Editing a minibinder against a Bacillales dephospho-CoA kinase

The site on this Bacillales dephospho-CoA kinase posed a mixed chemical problem. Its largely helical surface set leucines, isoleucines and tyrosines among acidic and basic side chains, so a binder had to cover nonpolar patches while accommodating the charges around them. Every structure and binding effect described here was predicted by computer rather than measured.

Target sequence: MATKTPIMLSLNNYIAGSGKSTIAKYLVEEHGFVMYNFADKIYELAEELFGMKVKDRSILIGIGEKLREIDKLVWIKETIKRIEQDGHDRVVIADTRKLLEYAYLIECGFEQAMVYCPEEVAIERLKERDGEKNVDIDVVINGSTENQLRPLIDTMKVFNTTLTWEETKEEIDTYIKSLERKNKLNI

Starting binder, 65 residues: GYEDMSPSDKENYALVQRLMARLRKEQGEEKGWSDEQLSALFSPIMDSFLEDVEQGPSAYSDEFN

The predicted pose of the binder on its target:
Amino acid sequence: MATKTPIMLSLNNYIAGSGKSTIAKYLVEEHGFVMYNFADKIYELAEELFGMKVKDRSILIGIGEKLREIDKLVWIKETIKRIEQDGHDRVVIADTRKLLEYAYLIECGFEQAMVYCPEEVAIERLKERDGEKNVDIDVVINGSTENQLRPLIDTMKVFNTTLTWEETKEEIDTYIKSLERKNKLNI
Amino acid sequence: GYEDMSPSDKENYALVQRLMARLRKEQGEEKGWSDEQLSALFSPIMDSFLEDVEQGPSAYSDEFN
Repeated sequence: MATKTPIMLSLNNYIAGSGKSTIAKYLVEEHGFVMYNFADKIYELAEELFGMKVKDRSILIGIGEKLREIDKLVWIKETIKRIEQDGHDRVVIADTRKLLEYAYLIECGFEQAMVYCPEEVAIERLKERDGEKNVDIDVVINGSTENQLRPLIDTMKVFNTTLTWEETKEEIDTYIKSLERKNKLNI
Repeated sequence: GYEDMSPSDKENYALVQRLMARLRKEQGEEKGWSDEQLSALFSPIMDSFLEDVEQGPSAYSDEFN
């Protein structure tokens, strides 16, 4: 008996500061997506096991890193289990950063899109967000752990966030319609 | 070495190899990645499975921002 599969989308950063959160919010608000984050369970455990009331990065990093020592994909695997249990028709993950995470999501059947902007635009956005003295340009541009997915840009749909927001919304709408058509043909 | 990997690391190593194969340029095709492109992107990750590698949060796009 054939059943429809959900639309599962991963939004990937070309560079920190590319504008990914704005697109994810639009998908949730206007296209009925449910957003999942790898960190959701980490926050839950921090609250439940350690009584975290306000964000404490040392607790969060500690939980995240120690369980990754057992399985580097533990948080993605937990997230996929929740996605399967919840049964939503449309899901988006917007916090994929590592090639290993990308590889796992490909095998899970996630569609891939890259959120792109030029480096100089990203740097200015980060300076506005975090303050100029808090932005290390060399790390933004050349950090190997920061930019693992950048070389994959030619393999997927690209959203260029230097377009106007109206133009970007039109590209998103067109792209989602294409995924809806692909999903219908999968029956 | 490979033989020293945990079962989960072996699975994850194999997962990366499958992604590399998916990206690899097939004989007679114009699209796909060369061996040089695959090595440049994937060697650091494959090496991390074989050695201890410092891990830490991303400075600008960590999961807790």

The binder had three helices and a short tail. Each mutant was built on, and compared with, the parent, meaning the best design up to that point. All edits were in the binder.

Mutant 1. With R18->Y/W33->V, engagement with the target was predicted to be severely impaired. In the parent, R18 on helix 1 formed a salt bridge with target E107, and loop residue W33 lay against target P151 and L152. The edits removed a positive charge and a broad ring, either of which may have mattered, but the mutant could not be placed reliably enough to tell. The parent stayed.

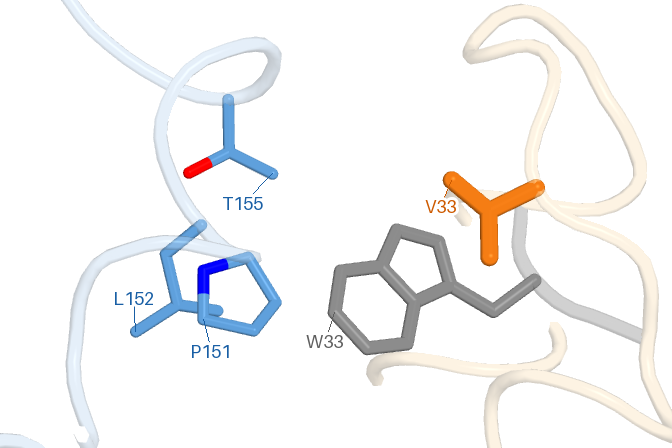
W33->V laid onto the parent's pose near target P151, L152 and T155, with the old side chain gray, the new one orange and target residues blue. Throughout, dashed lines are the polar contacts of just the one model drawn; only those that persist from model to model count as bonds in the text.

Mutant 2. The short version for V16->F/Y60->W: likely better binding. On helix 1, V16 had only grazed target L100, whereas phenylalanine reached L99. On helix 3, tryptophan kept the tyrosine's contact with target V139 and exchanged V140 for E146. The binder resettled, bringing its L15 against target L73 and L100 while losing polar links to target D71 and K72. Greater nonpolar coverage plausibly helped, though neither edit was isolated. This became the parent.

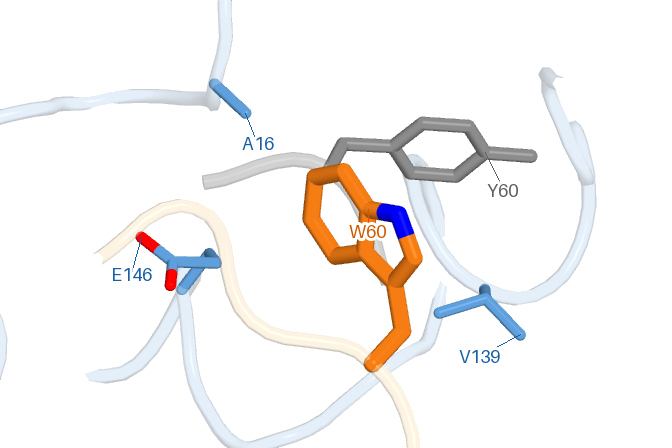
Y60->W with target A16, V139 and E146, the old binder laid onto the new pose.

Mutant 3. Predicted affinity following S39->D/D62->S turned out essentially unchanged. Position 39 on helix 2 had no lasting target contact with either residue. On helix 3, serine gave up D62's salt bridge to target R129 but still hydrogen-bonded to target R97 and E146, suggesting that a small polar group sufficed there. The parent was retained.

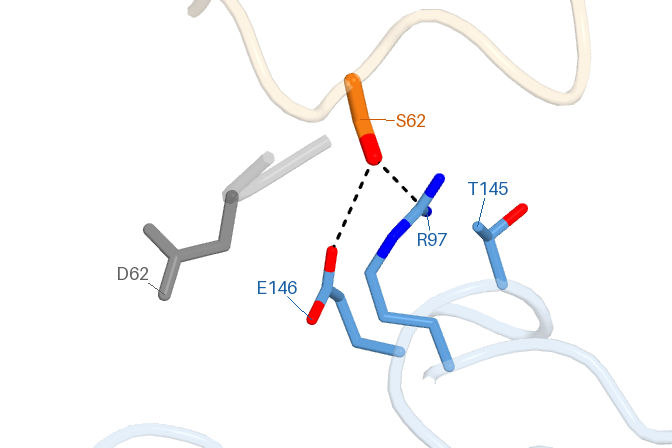
D62->S with target R97, T145 and E146, the old binder laid onto the new pose.

Mutant 4. Once the binder took on E11->A/R22->E, its modelled engagement was greatly weakened. E11 on helix 1 had touched target L73 and paired with K77, although it also sat near the acidic D71. R22, further along that helix, had rested against target I106. Neither replacement held a contact, and binder L15 lost target L73, L100 and A103. Reversing the charge at 22, near target E107, may have unsettled the helix, but the two effects could not be separated. Both edits were dropped.

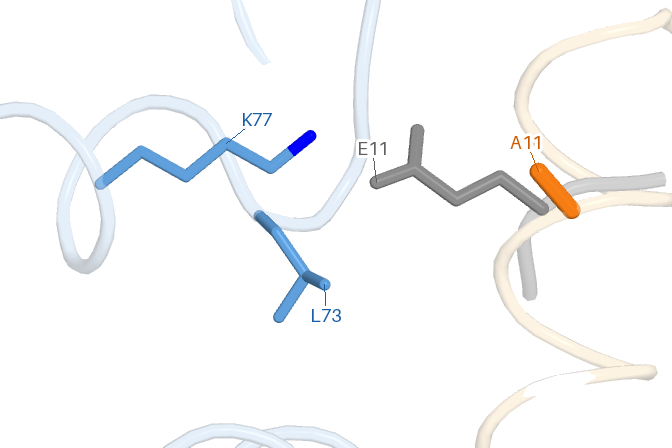
E11->A with target L73 and K77.

Mutant 5. For E11->D/D62->S, the short version was likely no change. The shorter acid at 11 lost target L73 and K77, and S62 only brushed target R97 and T145. New contacts, including a salt bridge from binder D9 to target K72, may have compensated. E11's contacts thus looked dispensable, which cast more suspicion on R22->E in mutant 4. The parent stood.

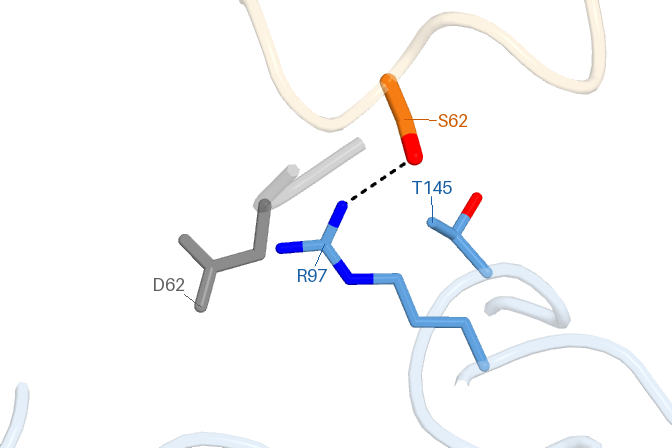
D62->S with target R97 and T145, the old binder laid onto the new pose.

Mutant 6. Affinity after L19->Q/V53->Q was computed to be lower. L19 on helix 1 had sat against target L99, Y102 and A103. Glutamine kept A103, touched I106 and hydrogen-bonded to E107, but left L99 and Y102. On helix 2, Q53 made fuller contact with target K72 than valine had. A polar amide probably suited the nonpolar patch less well than leucine, though a cost from Q53 was not excluded. Neither edit was kept.

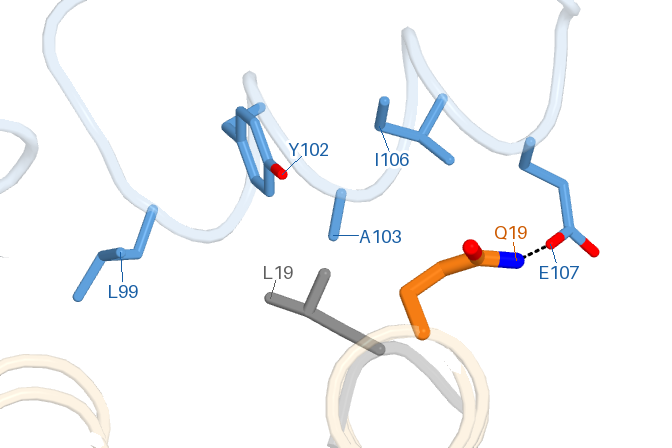
L19->Q with target L99, Y102, A103, I106 and E107.

Mutant 7. With S61->A/F64->H, engagement was expected to be preserved. On helix 3, alanine traded S61's hydrogen bond to target E146 for contact with target I61. In the tail, F64 had nestled among target A39, I42, Y43, L60 and I61, with a backbone hydrogen bond to K55; histidine only skimmed A39 and D95. Binder W60 picked up target F38, I42 and W75, perhaps making up the lost nonpolar contact. The parent remained.

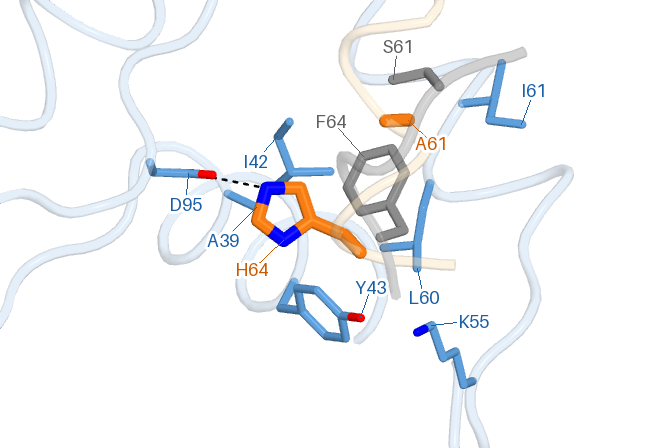
F64->H and S61->A with target A39, I42, Y43, K55, L60, I61 and D95.

Mutant 8. The short version for L15->F/D62->N: likely much worse binding. L15 on helix 1 had fitted among target L73, L100, A103, Y104 and E107. Phenylalanine kept only Y104 and E107, and the binder moved. N62 lost the salt bridge to target R129 but hydrogen-bonded to R97 and T145. Since serine had been tolerated at 62, an oversized ring at 15 seemed the likelier cause. The mutant was discarded.

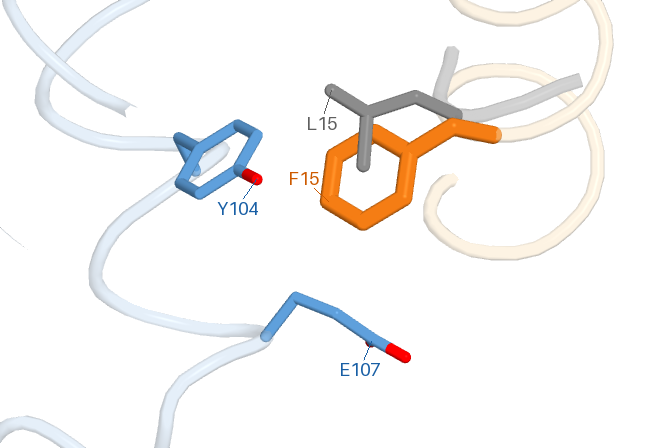
L15->F with target Y104 and E107, the old binder laid onto the new pose.

Mutant 9. Modelled affinity following S61->A/F64->I came out about level. A61 lost the hydrogen bond to target E146, and I64 largely left the phenylalanine's pocket, just grazing target Y43. Binder W60 again found new partners, here target I42, G64 and W75, which may have offset the loss. The parent was unchanged.

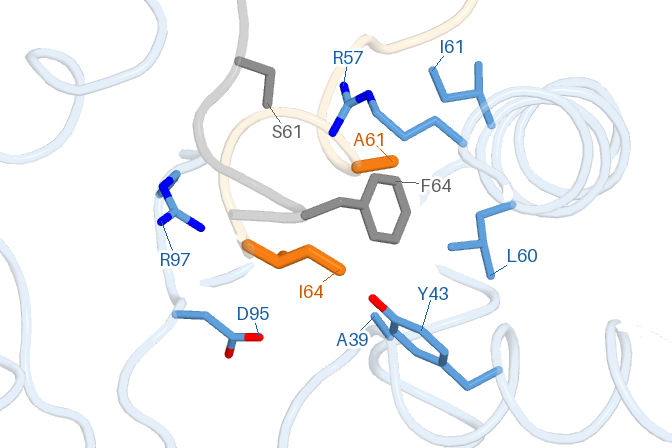
F64->I and S61->A with target A39, Y43, R57, L60, I61, D95 and R97.

Mutant 10. When the binder took on E11->K/E63->Q, its predicted engagement was enhanced. Both glutamates had combined a salt bridge with a nearby like charge: E11 paired with target K77 beside D71, and E63, in the tail, with target R68 beside E65. K11 made no persistent contact, while neutral Q63 hydrogen-bonded to R68 and lay against target R97. Relief of repulsion was a plausible explanation, although neither edit could be credited alone. This mutant became the parent.

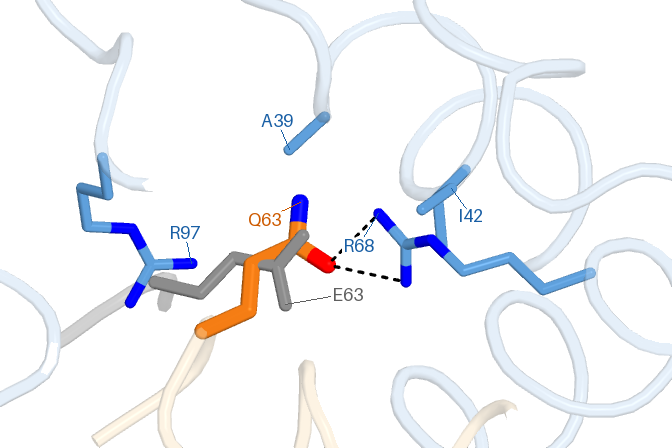
E63->Q with target A39, I42, R68 and R97.

Mutant 11. In short, S61->D/D62->S meant likely worse binding. In the current parent, S61 lightly touched target R57, I61 and E65, so aspartate put a negative charge beside E65. S62 replaced a salt bridge to target R97 with hydrogen bonds to R97 and E146. Binder W60 also lost its hydrogen bond to target E101. Given the earlier tolerance of S62, repulsion at 61 was the better guess. The parent was kept.

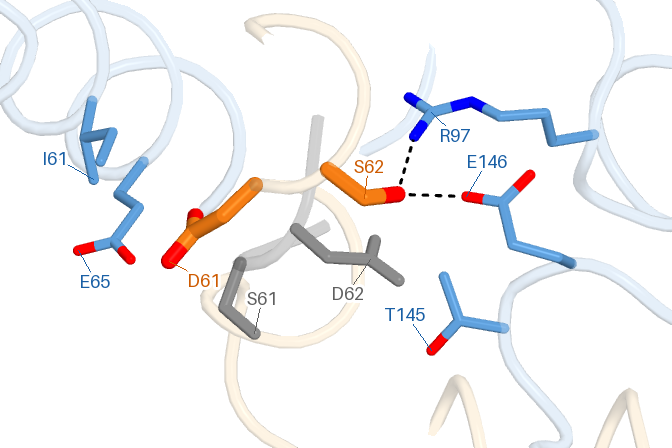
D62->S and S61->D with target I61, E65, R97, T145 and E146.

Mutant 12. Affinity after S8->D/D62->S was predicted to be much the same. S8 on helix 1 had hardly reached the target. Aspartate gained a salt bridge and a hydrogen bond with target K72 but also approached the acidic D71, and these effects may have cancelled. S62 bonded as in mutant 11, further implicating D61 in that loss. Neither edit was carried forward.

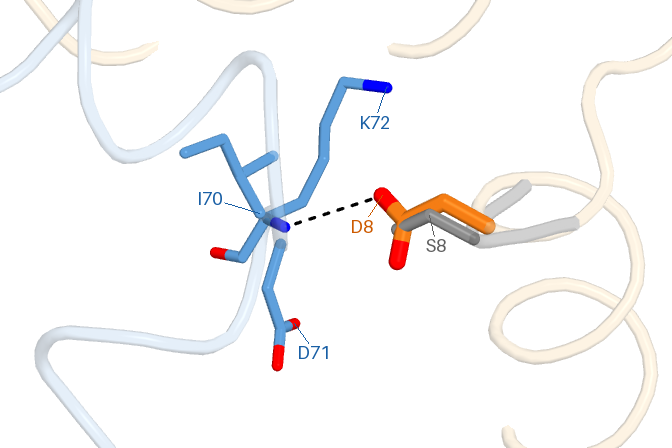
S8->D with target I70, D71 and K72.

Mutant 13. With Q27->M/S61->D, computed engagement was impaired. Methionine on helix 1 touched target T155 just as glutamine had. D61 again sat near target E65, and again binder P57 lost target R68 and W60 lost its bond to target E101. The same pattern with a different companion edit supported charge repulsion as the cause. The parent stayed.

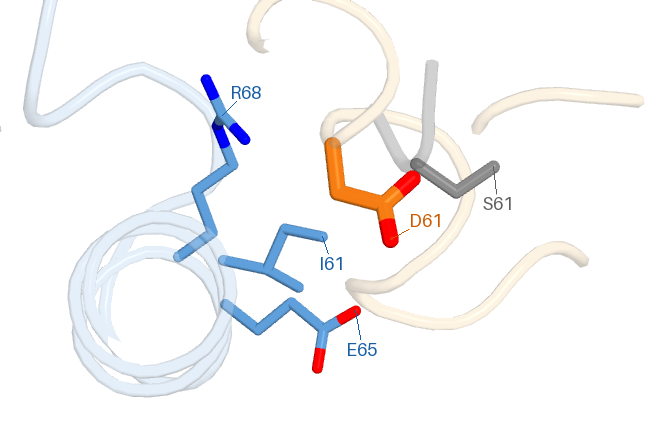
S61->D with target I61, E65 and R68.

Mutant 14. The short version for L15->W/F64->M: likely far worse binding. L15 had lain against target A103, Y104 and E107, and F64 had occupied the pocket around target I42 and Y43. The mutant gave no trustworthy arrangement from which to read contacts. Because position 64 had accepted other residues and an aromatic at 15 had already accompanied a large drop, tryptophan's bulk was the main suspect. Both edits were dropped.

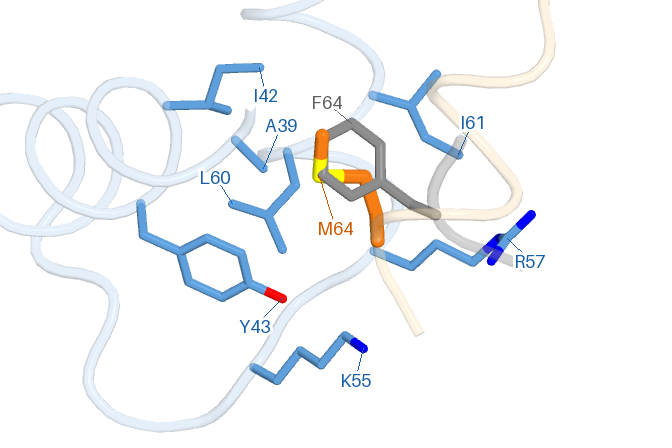
F64->M with target A39, I42, Y43, K55, R57, L60 and I61.

Mutant 15. Predicted affinity following F16->V/Q27->M turned out about unchanged. F16 had covered target L99, L100 and A103, while the restored valine scarcely reached L100. M27 kept target T155, which binder L23 now also touched. The ring at 16 therefore seemed inessential here, unless M27 masked its loss. The parent was retained.

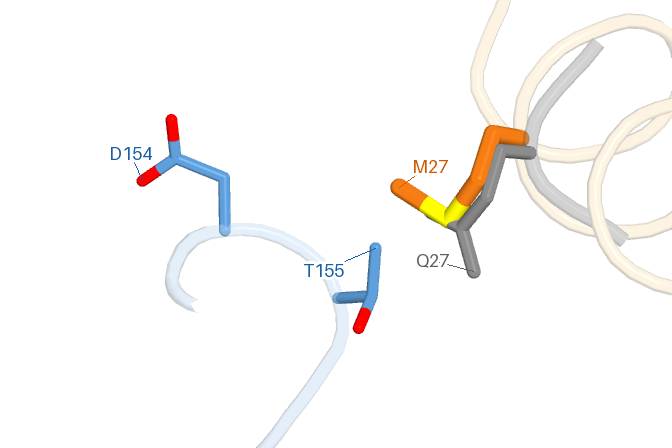
Q27->M with target D154 and T155.

The best design overall was mutant 10, carrying E11->K/V16->F/Y60->W/E63->Q. It was predicted to bind far better than the starting binder, with a confidently modelled interface.

Final sequence: GYEDMSPSDKKNYALFQRLMARLRKEQGEEKGWSDEQLSALFSPIMDSFLEDVEQGPSAWSDQFN

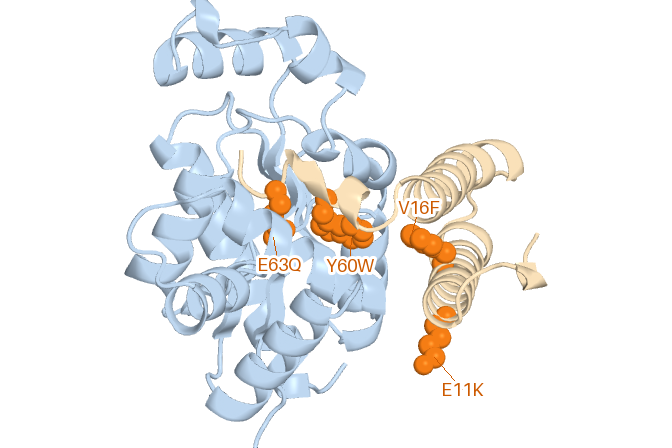
The whole final complex, with the target pale blue, the binder pale orange and side chains that differ from the start as orange spheres.

The predictions favored a binder whose helix 1 laid nonpolar side chains on the target's L99 to E107 stretch. That meant leucine at 15 and 19, with phenylalanine optional at 16, and arginines at 18 and 22 facing target E107 and I106. Binder W33, beside target D154 and T155, also appeared worth keeping. At the other end, the favored design set W60 against target R68, K72, K98 and L100, with a hydrogen bond to E101, and offered neutral Q63 to target R68. Position 62 accepted aspartate or serine, and F64 filled a nonpolar pocket but proved replaceable in the models.

As these preferences all came from paired edits, they remained inferences. The predictions argued against aromatic bulk at binder position 15, an acid at 61 beside target E65 and, more tentatively, glutamine at 19 or an acid at 22. They gave little reason to add a salt bridge where the same side chain would also meet a like charge.